Scientist: A tyrosine in one of the target's helices sits against the antibody's second heavy-chain binding loop. The target is a DUF2089 family protein from the Terrabacteria group, possibly just one domain.

Target: MNMKNVPEWVLALETEDMEFIKNFVLKSGSLKEIATLYGVSYPTVRLKLDRLIEKIKINDAADNEEFIKFIKKLSIEDRISVEDAKLIIEKYKQEKDEE

Starting antibody Fv: VH: QVHLEESGGGLVKPGGSLRLSCVASGFTIRNYGISWIRQAPGKGLEWLSYIVIALNLISNADSMKGRFTISRDNARSSLYLQVHSLRVEDTAVYYCARETAMNSKGDDAFTHWGQGTLVTVSS VL: QSALTQPPSASGTPGQRVTISCSGSSSNIGGYGVHWYQQLPGTAPKLLIYSNNKRPSGVPDRFSGSRSGTSASLAISGLRSEDEADYYCAAIDDKTGLWVFGTGTKVTVL

Here is the predicted structure of the unmutated complex.
Amino acid sequence: MNMKNVPEWVLALETEDMEFIKNFVLKSGSLKEIATLYGVSYPTVRLKLDRLIEKIKINDAADNEEFIKFIKKLSIEDRISVEDAKLIIEKYKQEKDEE
Amino acid sequence: QVHLEESGGGLVKPGGSLRLSCVASGFTIRNYGISWIRQAPGKGLEWLSYIVIALNLISNADSMKGRFTISRDNARSSLYLQVHSLRVEDTAVYYCARETAMNSKGDDAFTHWGQGTLVTVSS
Amino acid sequence: QSALTQPPSASGTPGQRVTISCSGSSSNIGGYGVHWYQQLPGTAPKLLIYSNNKRPSGVPDRFSGSRSGTSASLAISGLRSEDEADYYCAAIDDKTGLWVFGTGTKVTVL
Repeated sequence: MNMKNVPEWVLALETEDMEFIKNFVLKSGSLKEIATLYGVSYPTVRLKLDRLIEKIKINDAADNEEFIKFIKKLSIEDRISVEDAKLIIEKYKQEKDEE
Repeated sequence: QVHLEESGGGLVKPGGSLRLSCVASGFTIRNYGISWIRQAPGKGLEWLSYIVIALNLISNADSMKGRFTISRDNARSSLYLQVHSLRVEDTAVYYCARETAMNSKGDDAFTHWGQGTLVTVSS
Repeated sequence: QSALTQPPSASGTPGQRVTISCSGSSSNIGGYGVHWYQQLPGTAPKLLIYSNNKRPSGVPDRFSGSRSGTSASLAISGLRSEDEADYYCAAIDDKTGLWVFGTGTKVTVL
């Protein structure tokens, strides 16, 4: 199997992300049914969905440079704030463009 | 029988590191949210983080970011809390607790708690 | 960030009713359920009330809970010496999925 035609955002997903997407489709987007399926609260499922959406948006973007991916990953893992991640990326891009 | 047991606490100097363990038995740890919660001597409960293994979801309180790392060992039914750059104010009993959905609407509560493990940060 | 607000202490004599308040916001107390935990001296917390007003198996019916708007209340009727403990409310924030505990109330039985 050749993986060349798989979009970058798909390659960035972990097994648990793919399973969540499958269950989301099978339950017709019902977060309450997903919460029941996983044995967790509705807000927990909503948090997972929101982080998955952001992960997809980040990895579907044109800018795939490794430093930027690393900073985005820290934000997705809740290790830095989204605001701080944006500032770091903006500063990095600014300095890179001035080369 | 559902059981949680914390370990790895002890006396450590400021700036040091510890790894706390939470070992689960009587249930499949992957299917539940598990939280780390601490309590400083004479103080209230402070929620630190939780993990839902089946979702690959980790959530952290702001006080955790930058110094605390959560990991898991599914084969051993264990969660770990790695605490770096320890400070005196990190002195506390550290608990792990299991969330359980209490109704069909997914309203969870901490139904099972470990006994806690004491971390003392002192010179 | 913000803990749920509880009075630091409450007291009563045996047989009396004691109430403990818990104040929060629309996204935590006003969202999903409020839960209450009892912590006896030297022990881990134990679930006492869940989903505002429901009791787990084994919790006496003299413990009751309620919620109105952004406030919740725990009541202990028929107060007994074994009720001397710390009591914590807790809720999840329905926007962030993060837990918050109340500041805790020490109940003293006189």

Colleague: That is target Tyr38, numbering sequentially along each chain. Antibody residues carry VH or VL, and the baseline is the best design so far. All structures and binding effects here come from modeling and await experimental testing.

Scientist: Give me a call on VH A54D: keep, cut, or indifferent?

Colleague: Cut; predicted binding worsens sharply. VH Ala54 rests against target Tyr38, and with aspartate the complex cannot be modeled reliably. A charge probably suits that aromatic contact poorly.

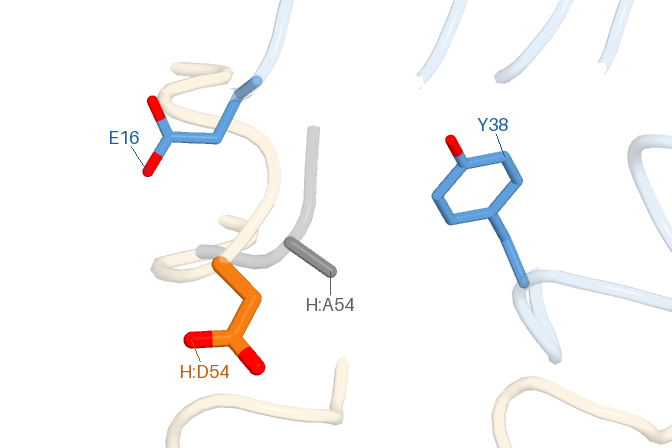
VH A54D is overlaid on the baseline pose near target Glu16 and Tyr38, with the old side chain gray, the new one orange and target residues blue. Throughout, dashed lines are the polar contacts of just the one model drawn; the description keeps to bonds found in a majority of the models.

Scientist: I'm tempted to drop VH N31R/L55V/L57M/S104Q from the panel. Would that mean missing a better binder?

Colleague: No, drop it; predicted binding declines steeply. In the baseline, VH Leu55 lies against target Phe20, Tyr38 and Lys48, and VH Leu57 against Leu47, Lys48 and Arg51. VH Asn31 grazes target Tyr38, and VH Ser104 has a backbone hydrogen bond with Thr36. The variant has no dependable pose, and no single mutation can be blamed.

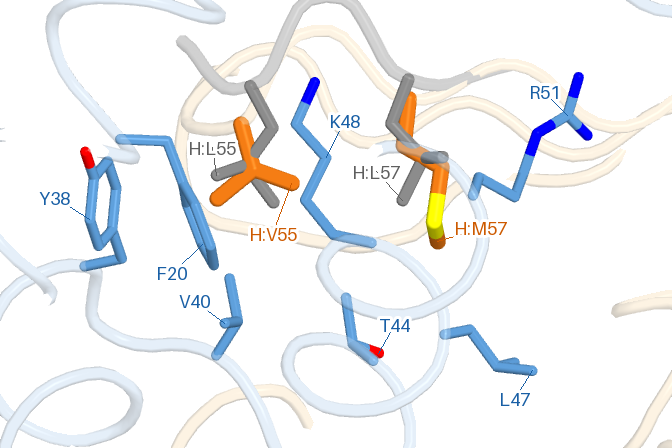
VH L55V/L57M is shown with target Phe20, Tyr38, Leu47, Lys48 and Arg51.

Scientist: Does the VL G97A variant bind more tightly than the baseline?

Colleague: Yes, more tightly, by prediction. VL Gly97, in CDR-L3, makes no lasting contact, whereas alanine reaches target Pro43 and Leu47. Its methyl group seems to fill a small nonpolar gap. This becomes the baseline.

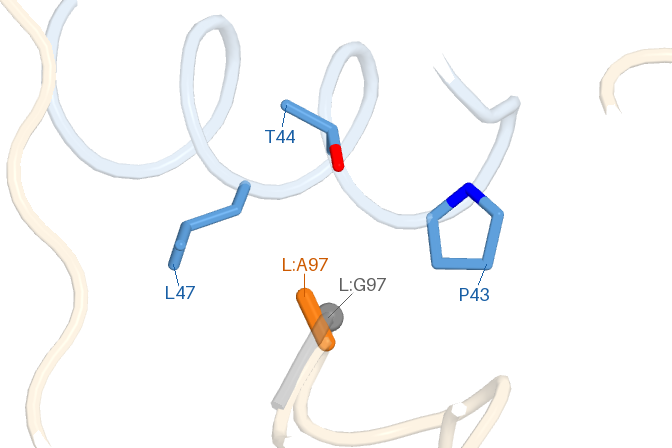
VL G97A is shown with target Pro43, Thr44 and Leu47.

Scientist: Is binding worse or better with VH L55F/L57F?

Colleague: Much worse, in the model. VH Phe55 keeps leucine's partners and adds target Val40 and Thr44, while VH Phe57 meets the same residues as before. Two rings may crowd CDR-H2, but the contacts alone don't explain the loss.

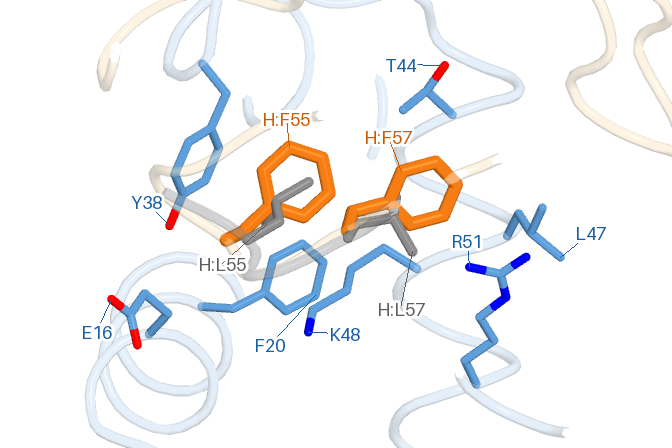
VH L55F/L57F is shown near target Phe20, Tyr38, Leu47 and Lys48, with the baseline overlaid on the new pose.

Scientist: Your call on VH G33E/A101Y?

Colleague: Keep; predicted binding improves. VH Gly33 in CDR-H1 has no stable contact, but glutamate lies against target Val40 and Thr44 and hydrogen-bonds to the latter. VH Ala101 in CDR-H3 only brushes target Gly39, while tyrosine covers Thr36, Gly39 and Val40 and hydrogen-bonds to Thr36. VH Asp108 loses its packing against target Ser41. Both longer side chains plausibly fill unused space, though their shares are unknown. The pair joins the baseline.

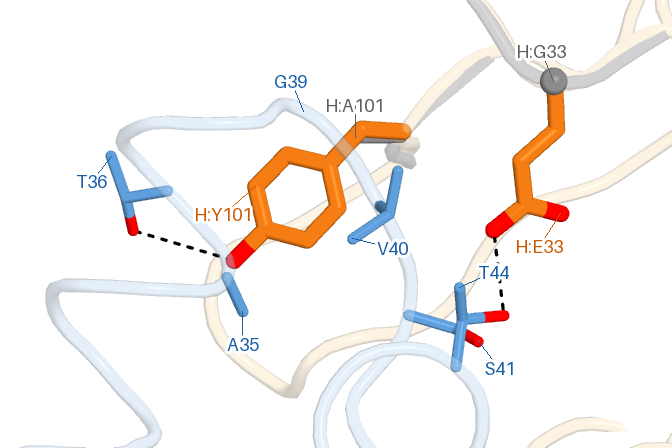
VH G33E/A101Y is shown near target Thr36, Gly39, Val40 and Thr44, with the baseline overlaid on the new pose.

Scientist: Would I miss a better binder by dropping VH L57F on its own?

Colleague: No, drop it; computed binding declines. The ring retains leucine's contacts with target Leu47, Lys48 and Arg51 and adds Thr44. New hydrogen bonds also join VH Glu33 to target Ser41 and VL Asp94 to Arg46. Those gains don't account for a decline; perhaps leucine's shape fits this helical surface better.

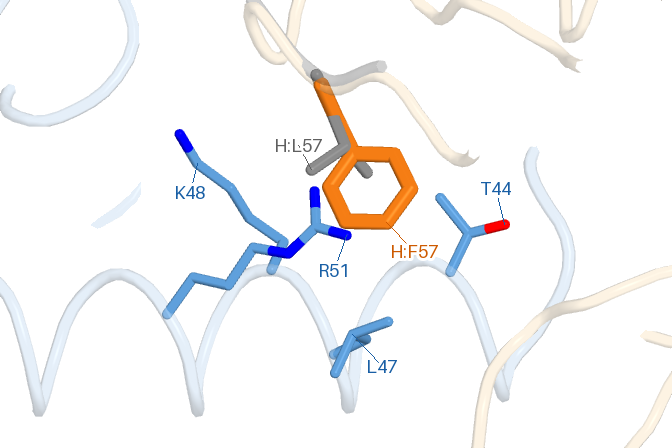
VH L57F is shown with target Thr44, Leu47, Lys48 and Arg51.

Scientist: Does VH G106A bind more tightly than the baseline?

Colleague: No, about as tightly, the model suggests. Glycine and alanine both make a backbone-to-backbone hydrogen bond with target Tyr42, so the methyl apparently adds little. The baseline keeps glycine.

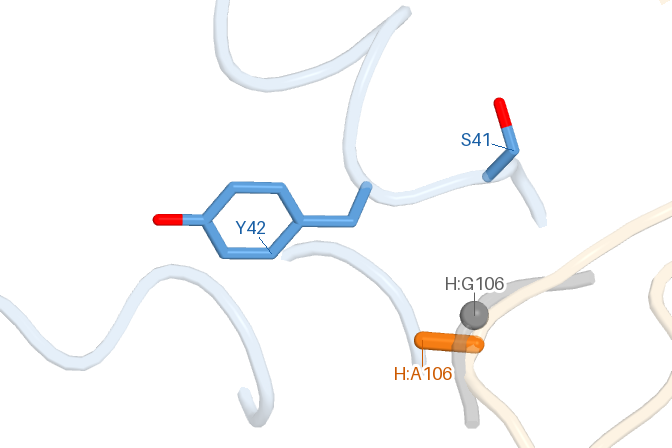
VH G106A is shown with target Ser41 and Tyr42.

Scientist: Is binding worse or better with VH T100S/S104D/D108I plus VL G31I?

Colleague: Better, as predicted, and all four enter the baseline. VH Asp108 hardly reaches target Ser41, whereas isoleucine settles against Val40 and Ser41. VH Ser104 skims target Lys32 and Tyr42, but its replacement has no persistent contact, nor do VH 100 and VL 31 before or after.

Elsewhere, VH Tyr101 trades its hydrogen bond with target Thr36 for bonds to the Ala35 and Val40 backbones. VL Asp94 gains a salt bridge with target Arg46, and VL Tyr32 loses contact with Tyr42. A nonpolar side chain beside target Val40 makes chemical sense, but nothing isolates its effect.

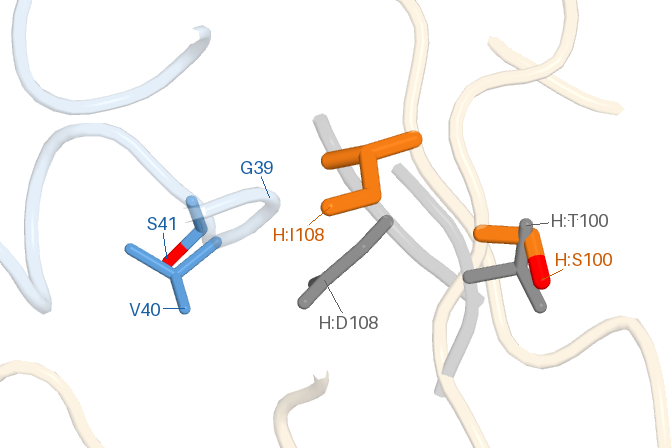
VH T100S/D108I is shown with target Gly39, Val40 and Ser41.

Scientist: Keep, cut, or indifferent on VH E33W?

Colleague: Cut; modeled binding is far worse. VH Glu33 touches target Val40 and hydrogen-bonds to Thr44, while tryptophan yields no trustworthy pose. Its rigid rings may be too bulky here, and they cannot accept that hydrogen bond as a carboxylate can.

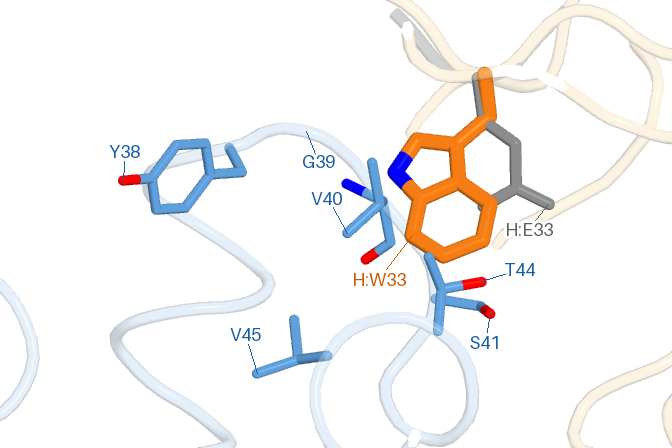
VH E33W is overlaid on the baseline pose near target Val40, Ser41 and Thr44.

Scientist: I'm tempted to drop VH I53R. Would I be missing a better binder?

Colleague: No, drop it; binding is expected to decline. Isoleucine and arginine both only graze target Glu16, and no salt bridge appears despite the opposite charges. The contacts leave this result unexplained.

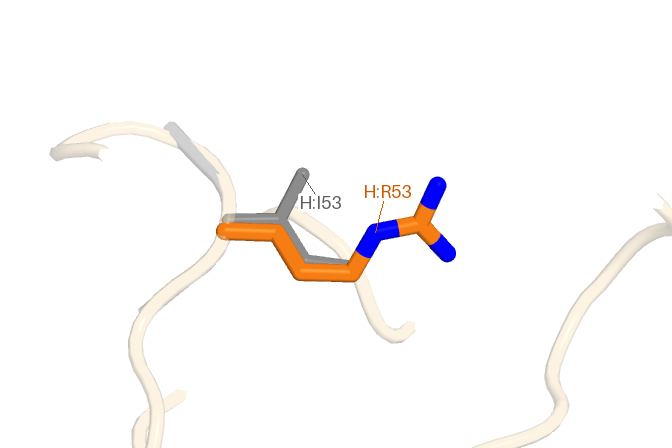
VH I53R is shown with no target residue close enough to draw.

Scientist: Does VH Y50W bind more tightly than the baseline?

Colleague: No, its predicted binding is about level. VH Tyr50 packs against target Thr44 and hydrogen-bonds to it. Tryptophan keeps the packing, loses the bond and reaches target Leu47, perhaps an even trade. Tyrosine stays.

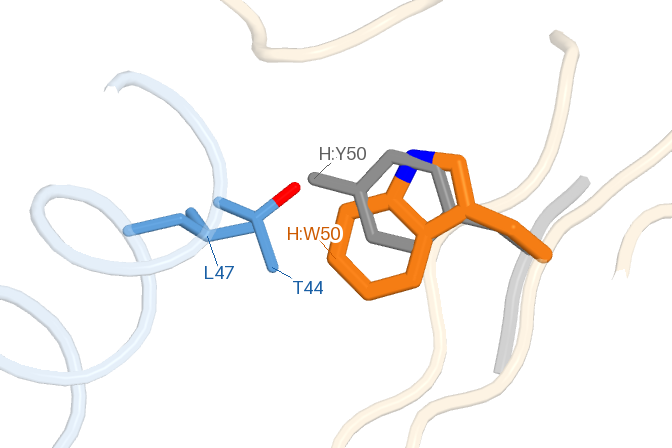
VH Y50W is shown with target Thr44 and Leu47.

Scientist: Worse or better with VH L55G?

Colleague: Far worse, by prediction. VH Leu55 nestles among target Phe20, Tyr38 and Lys48, with a backbone hydrogen bond to Lys48. With glycine the pose is uncertain. Removing the side chain probably empties a hydrophobic pocket and loosens the loop.

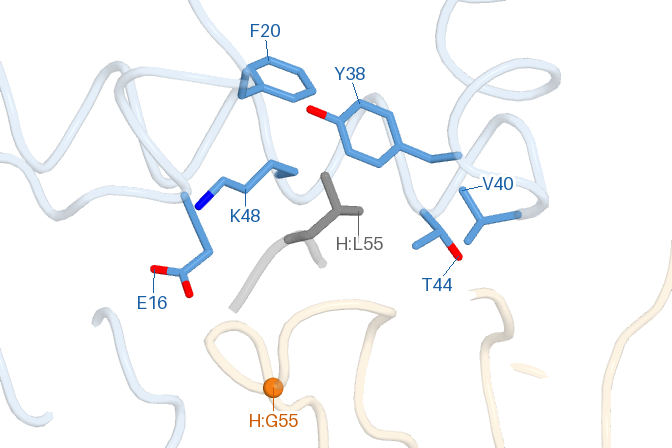
VH L55G is overlaid on the baseline pose near target Phe20, Tyr38 and Lys48.

Scientist: Give me a call on VH L55H/S59Q plus VL D94Y/A97F.

Colleague: Cut; expected binding falls a long way, and no reliable pose emerges. Besides VH Leu55, this replaces VH Ser59, which brushes target Leu47 and Arg51. It also removes the charge VL Asp94 pairs with target Arg46, and puts a ring where VL Ala97 meets Pro43 and Leu47. Any of these could contribute.

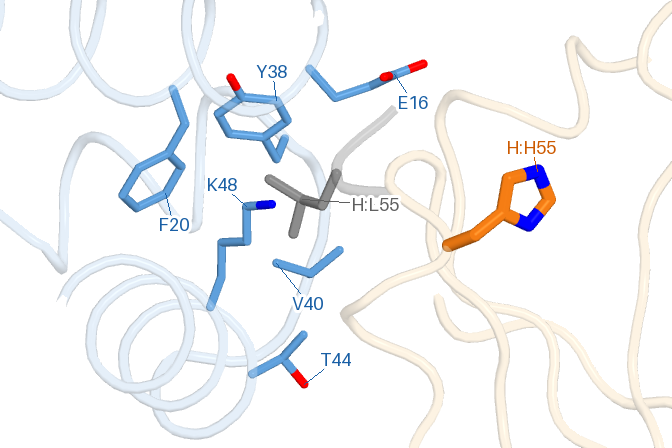
VH L55H is overlaid on the baseline pose near target Phe20, Tyr38 and Lys48.

Scientist: Would dropping VH V52T cost me a better binder?

Colleague: No; predicted binding drops heavily. VH Val52 sits against target Val40, and threonine leaves the pose unresolved. The two are nearly the same shape, so the likely problem is a hydroxyl replacing a methyl in a nonpolar contact.

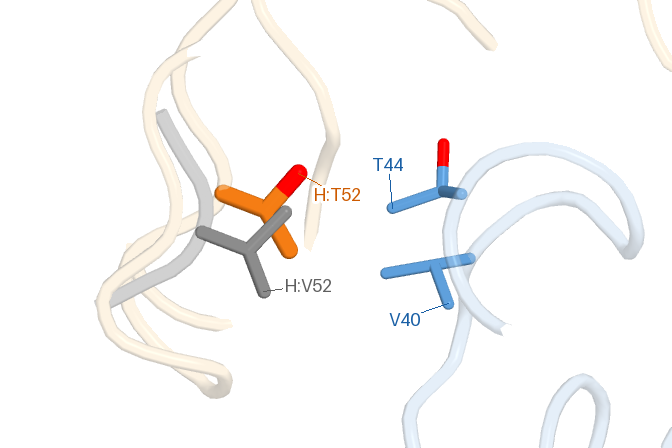
VH V52T is shown with target Val40 and Thr44.

Scientist: Does VH L55Q bind more tightly than the baseline?

Colleague: No, much less tightly in the model, and without a credible pose. Glutamine offers a polar amide where leucine meets the rings of target Phe20 and Tyr38. Taken with the other replacements, this suggests the pocket needs both leucine's shape and its hydrophobicity.

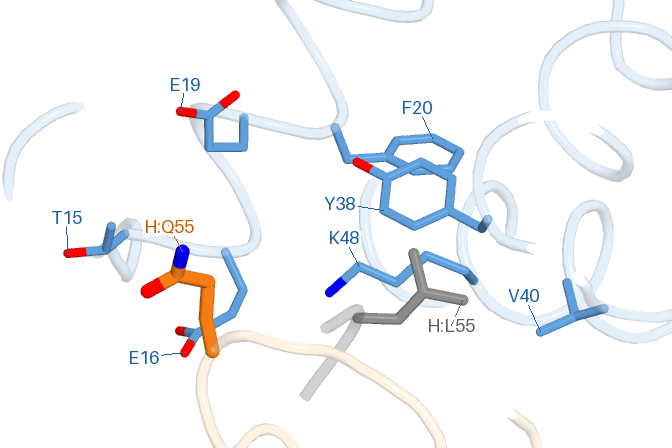
VH L55Q is overlaid on the baseline pose near target Glu16, Phe20, Tyr38 and Lys48.

Scientist: Which design comes out best overall?

Colleague: The one with VH G33E/T100S/A101Y/S104D/D108I and VL G31I/G97A. Its predicted binding is far better than the starting antibody's, and its interface is modeled with confidence.

Final design: VH: QVHLEESGGGLVKPGGSLRLSCVASGFTIRNYEISWIRQAPGKGLEWLSYIVIALNLISNADSMKGRFTISRDNARSSLYLQVHSLRVEDTAVYYCARESYMNDKGDIAFTHWGQGTLVTVSS VL: QSALTQPPSASGTPGQRVTISCSGSSSNIGIYGVHWYQQLPGTAPKLLIYSNNKRPSGVPDRFSGSRSGTSASLAISGLRSEDEADYYCAAIDDKTALWVFGTGTKVTVL

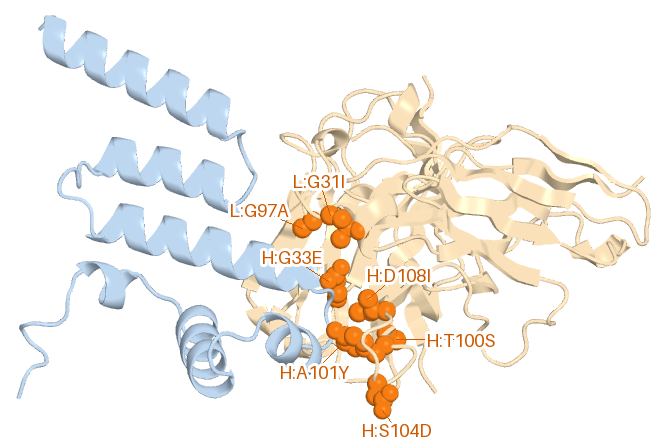
The whole final complex shows the target in pale blue and the antibody in pale orange, with side chains that differ from the start as orange spheres.

Scientist: So what does this target want from a binder?

Colleague: The predictions favor a closely fitted, nonpolar CDR-H2: VH Val52 on target Val40, VH Ala54 on Tyr38, VH Leu55 among Phe20, Tyr38 and Lys48, and VH Leu57 along Leu47, Lys48 and Arg51. Small VL Ala97 suits target Pro43 and Leu47, and either tyrosine or tryptophan serves at VH 50.

Around that core, they favor VH Glu33 hydrogen-bonding to target Thr44, with VH Tyr101 and Ile108 against the Gly39–Ser41 loop, although these arrive in combinations. Salt bridges link VL Asp94 to target Arg46 and framework VH Lys65 to Asp78.

They argue against polar replacements at VH 52, 54 and 55, glycine at VH 55, arginine at VH 53, and large rings at VH 33 and 57, even when, as with VH Phe57, the ring touches more of the target.